Our starting design is an 87-residue minibinder that lays two helices across the strands and loops of its target, a PemK/MazF family toxin of a type II toxin-antitoxin system from Verrucomicrobiota.

Here is the target: MRLVAYSSIAGAELPNLVGLQDEKLGALPTVLVCPLKGGIALTSLRVEVQWAGKSLIGCPELAQPIRRTALQAKGWLEEEPSRKIMERFQLLLAR

And here is the binder: SEEEFERDLRFIAFVIDEDDPEEKVIDVIRSASLYIDKGDVSPLVALRVAIRVIREFIPEVSEEEILRLARERVPEVMRKVEEERNQ

On the binder's first helix, F11 and V15 rest against target L17 and P35, while D8 pairs with target R67. On the second, S31 hydrogen-bonds to the backbone of target S8, and L34 and Y35 meet target A70. Every structure, and every verdict on binding, is computed rather than measured.

We begin with E23→K/K38→H, and predicted binding is improved. Both sit on the second helix, where position 23 has no steady target contact before or after. H38 lies against target T69, as the lysine did, and adds a hydrogen bond to its backbone. That bond may explain the gain, though the substitutions are not tested separately. This variant becomes the current lead.

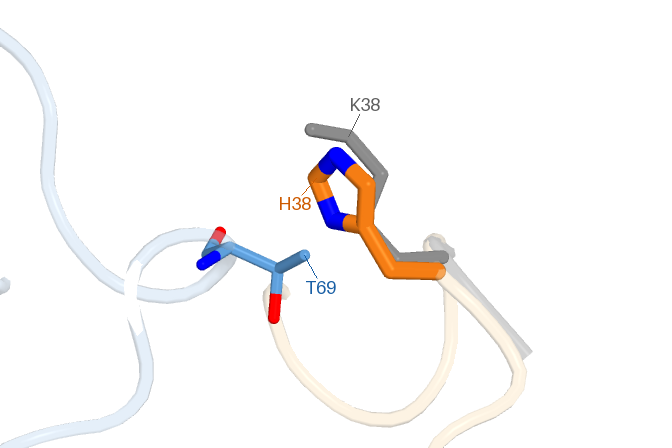
K38→H beside target T69, with the old side chain in gray, the new one in orange and the target in blue. The close-ups each come from a single predicted structure, whose polar contacts are dashed; the text goes by what most predictions agree on, which may be fewer bonds.

With R7→N/F14→H, on the first helix, predicted binding is reduced. Position 7 only grazes target Q64 either way. H14 keeps the backbone hydrogen bond to target K37 but loses the phenylalanine's contact with target L62, plausibly because a smaller, more polar ring suits leucine less well.

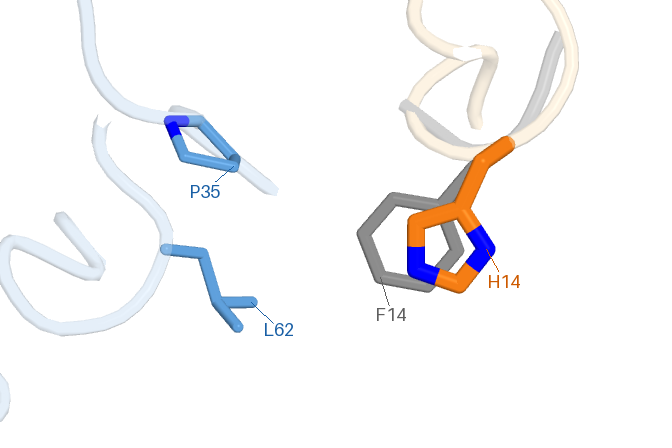
F14→H with target P35 and L62.

Next comes D27→L/S31→G/Y35→A, which also reduces predicted binding. The second helix loosens at three points: L27 hardly reaches target I9, glycine drops the hydrogen bond to target S8, and alanine cannot cover target R67 and A70 as the tyrosine did. Any of these could contribute.

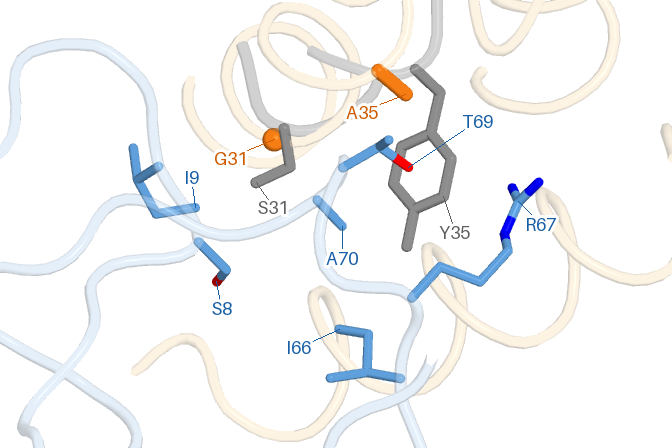
Y35→A and S31→G with target S8, I9, R67, T69 and A70.

For D8→S/S31→G, predicted binding is greatly reduced. The new serine only brushes target I66, and two hydrogen bonds to the target's backbone disappear, at R67 and S8. Each helix thus seems to lose an anchor.

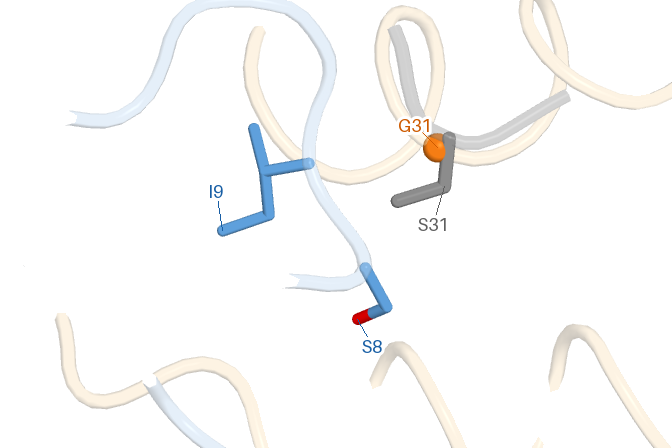
S31→G beside target S8 and I9.

Now take I16→W/S31→N. Predicted binding is sharply reduced, and the binder cannot be placed reliably on the target. In the current lead, I16 touches target I9 and S31 bonds to neighboring target S8, so larger side chains may crowd that loop.

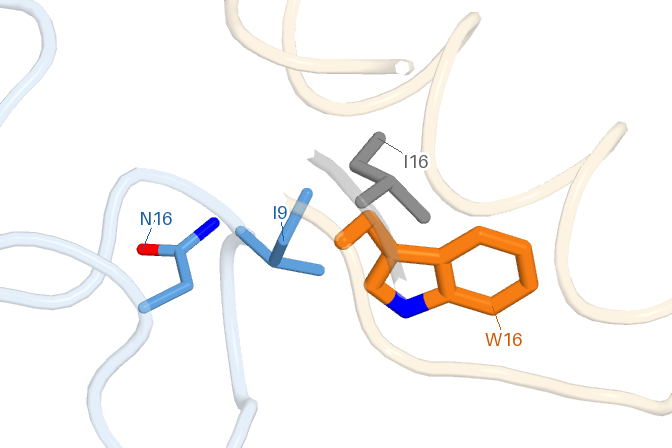
I16→W with target I9 and N16.

The variant F11→V/I12→Y/D40→E greatly reduces predicted binding, leaving no trustworthy pose. We can only reason from the old contacts: F11 nestles among target L17, P35, Q64 and I66, I12 meets target S8, and D40, in a loop, bonds to target R67 and T69. Valine may underfill the first site, and tyrosine may overfill the second.

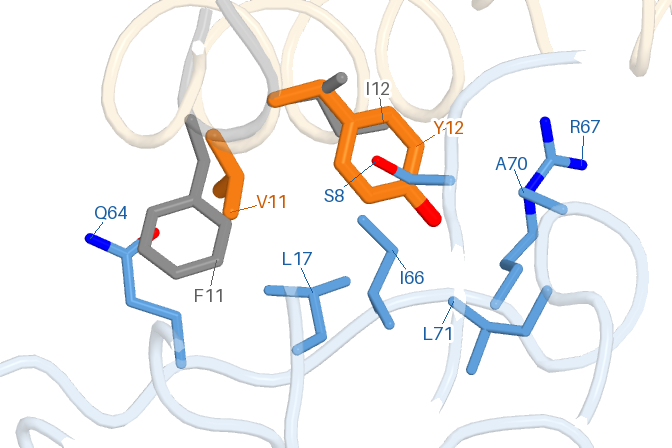
F11→V and I12→Y with target S8, L17, Q64 and I66.

With L34→W/Y35→L, predicted binding is again much reduced, and the binder's placement is uncertain. L34 ordinarily fits against target A10, A70 and Q72, where tryptophan may be too bulky. Leucine at 35 also removes the ring that lay against target R67 and A70.

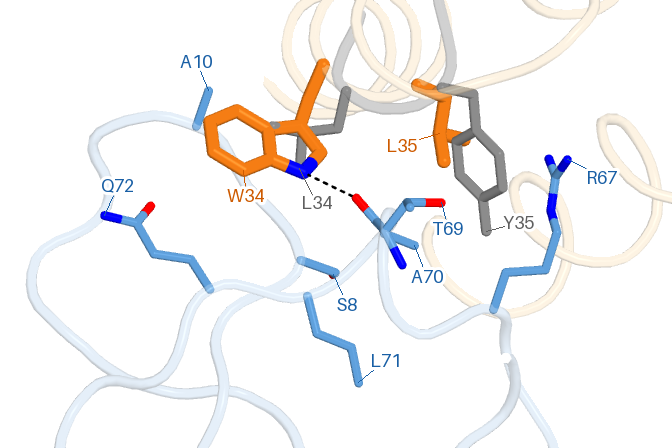
L34→W and Y35→L with target A10, R67, A70 and Q72.

Then we have D8→P/S31→T, where predicted binding is greatly reduced. Threonine preserves the hydrogen bond to target S8, so suspicion falls on proline, which loses the bond to the backbone of target R67 and can distort a helix. Binder L34, Y35 and D40 each lose a contact too, so the added bulk at 31 may also matter.

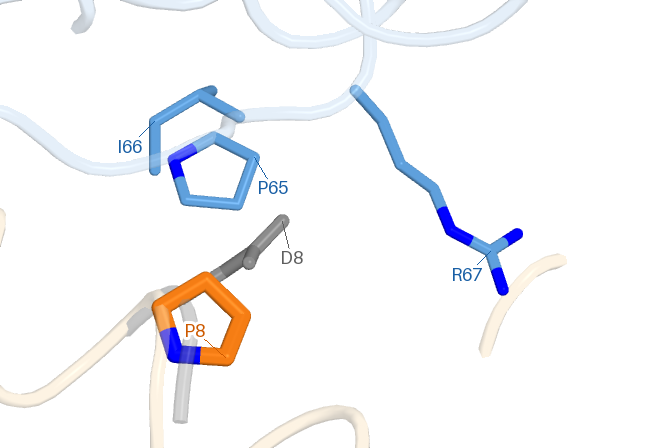
D8→P with target P65, I66 and R67.

For E18→S/K24→Q/S33→W, predicted binding is improved. Loop position 18 and second-helix position 24 make no lasting target contact, and position 33 only skims target A10, before and after. Elsewhere, binder R30 gains contact with target I9, while binder D17 lets go of target G38. These contacts do not clearly explain the gain. All three substitutions join the current lead.

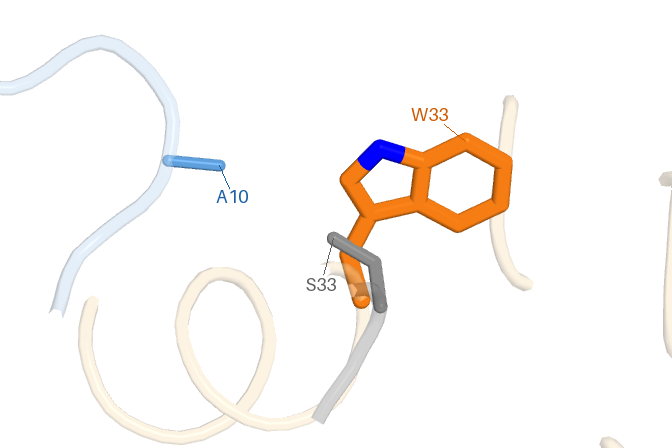
S33→W beside target A10.

Moving to V15→L/Y35→E, we find predicted binding reduced. E35 makes a salt bridge with target R67 and a hydrogen bond to target T69. On the first helix, however, L15 loses target N16, F11 loses target P35, and F14 loses target K37 and L62. The longer leucine may displace that helix, costing more than the new polar contacts return.

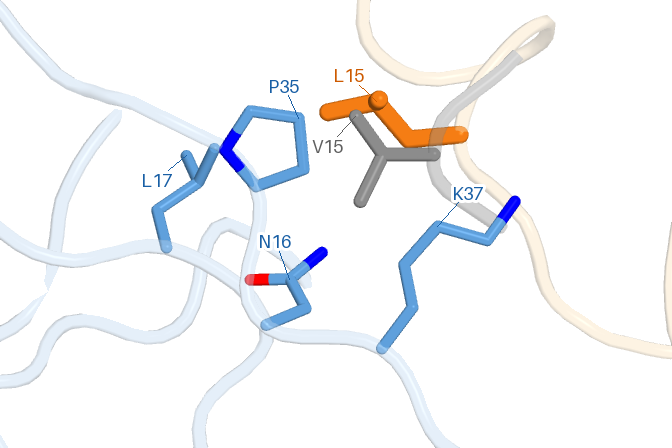
V15→L with target N16, L17, P35 and K37.

The pair D8→A/I16→W strongly reduces predicted binding, and no dependable complex emerges. Alanine's side chain cannot hydrogen-bond to the backbone of target R67 as aspartate did, and tryptophan may be too large beside target I9. Either could be responsible.

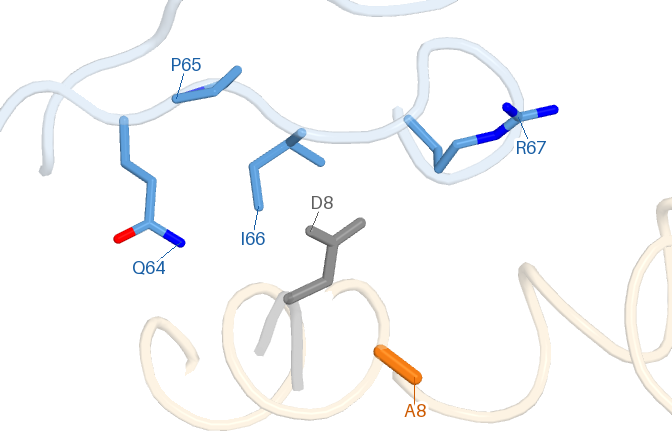
D8→A, laid onto the earlier design's pose, with target Q64, P65, I66 and R67.

With R30→I/L34→A/Y35→L, predicted binding is greatly reduced, and the pose is again unresolved. In the current lead, R30 lies against target I9 and A10, L34 spans target S8, A10, A70 and Q72, and Y35 covers target R67 and A70. Shortening all three probably strips away much of the second helix's contact surface.

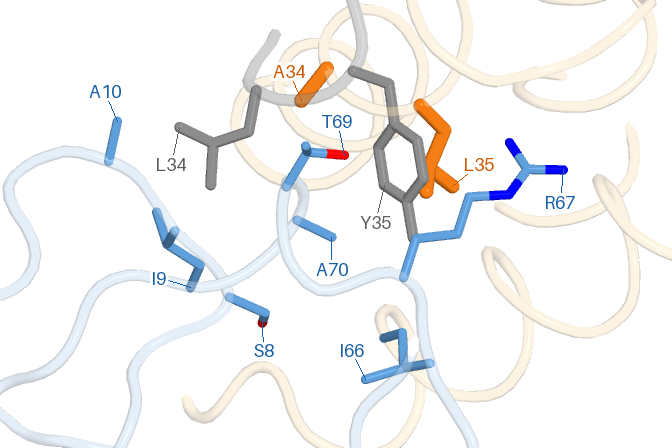
L34→A and Y35→L with target S8, A10, R67 and A70.

Next is I12→V/V15→W, and predicted binding is much reduced. V12 retains only a light touch on target S8. W15 leaves target N16 and L17 for target L62, while binder F14 loses its hold on target L62 and K37. The large ring appears to take its neighbor's place instead of filling the valine's site.

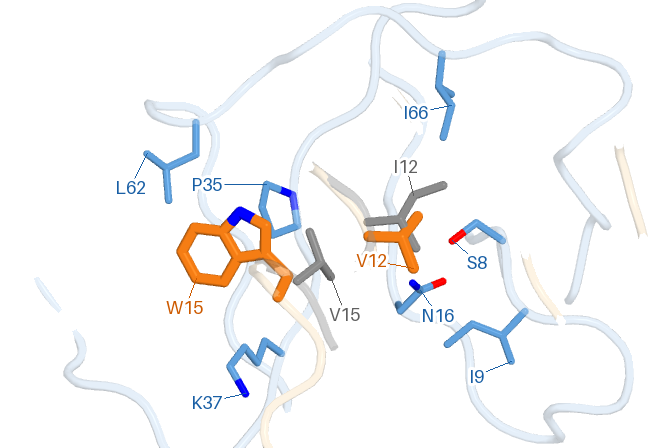
V15→W and I12→V with target S8, N16, P35, K37 and L62.

The combination F11→M/R30→S/S31→P sharply reduces predicted binding, with no credible pose to inspect. It removes the aromatic ring against target L17 and P35, the long side chain against target I9 and A10, and the hydroxyl beside target S8. Proline may also disrupt the second helix.

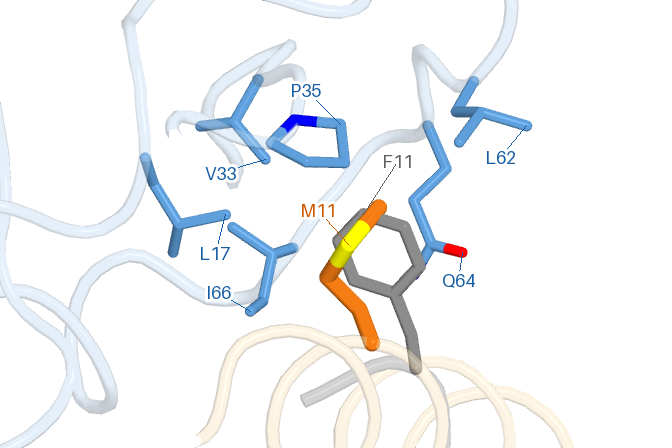
F11→M with target L17, P35, Q64 and I66.

For D8→S/F14→I/V15→I, predicted binding is greatly reduced, and where the binder sits is unclear. Serine may fall short of the backbone of target R67, while the isoleucines reshape the surface that met target L62, L17 and P35. We cannot separate these effects.

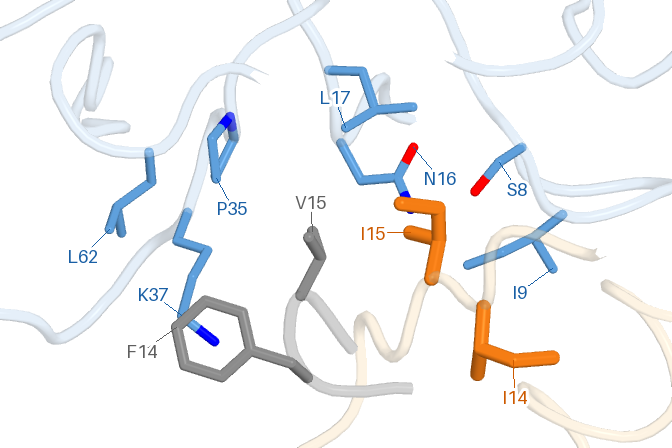
V15→I and F14→I, laid onto the earlier design's pose, with target N16, L17, P35 and L62.

With D8→E/D17→G, predicted binding is improved. E8 keeps the contact with target I66 and the bond to the backbone of target R67, and now also lies along that arginine and forms a salt bridge with it, as binder D40 gives up its own. Binder R7 gains hydrogen bonds to target Q64 and the backbone of target P65. Loop position 17 only grazes target K37 either way, so glutamate's extra reach is the likelier cause, though glycine may contribute. Both substitutions are kept.

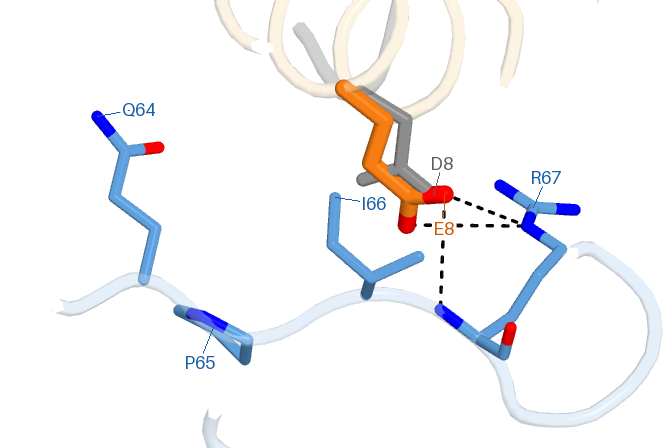
D8→E with target Q64, P65, I66 and R67.

That variant is the best overall, with predicted binding greatly improved over the start and a confidently modelled interface. It carries D8→E/D17→G/E18→S/E23→K/K24→Q/S33→W/K38→H.

Here is its sequence: SEEEFERELRFIAFVIGSDDPEKQVIDVIRSAWLYIDHGDVSPLVALRVAIRVIREFIPEVSEEEILRLARERVPEVMRKVEEERNQ

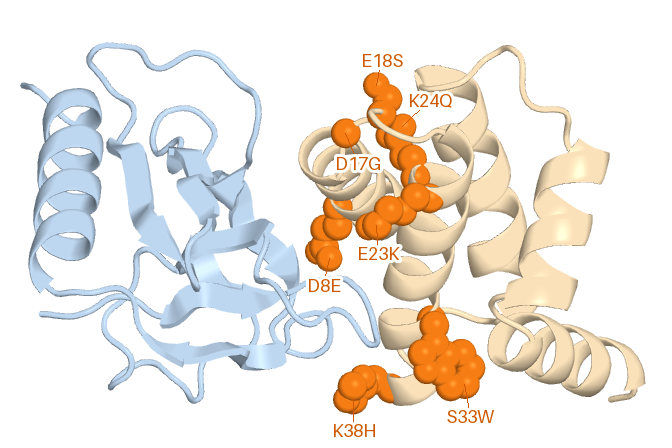
The final complex, with the target in pale blue, the binder in pale orange and side chains that differ from the start as orange spheres.

So what does this target want? Because substitutions always come in groups here, each preference is an inference. On the binder's first helix, the predictions favor an acidic residue at 8, preferably glutamate, reaching both the backbone and the charge of target R67. They favor phenylalanines at 11 and 14 and a compact valine at 15 over target L17, P35 and L62, with isoleucines at 12 and 16 beside target S8 and I9.

On the second helix, they favor a small hydrogen-bonding serine at 31, leucine at 34, tyrosine at 35, and histidine at 38 bonding to the backbone of target T69. They disfavor tryptophan at 15, 16 or 34, proline within either helix, and trimming the side chains that anchor the interface. Nor does an added salt bridge assure better predicted binding when packing is lost along the way.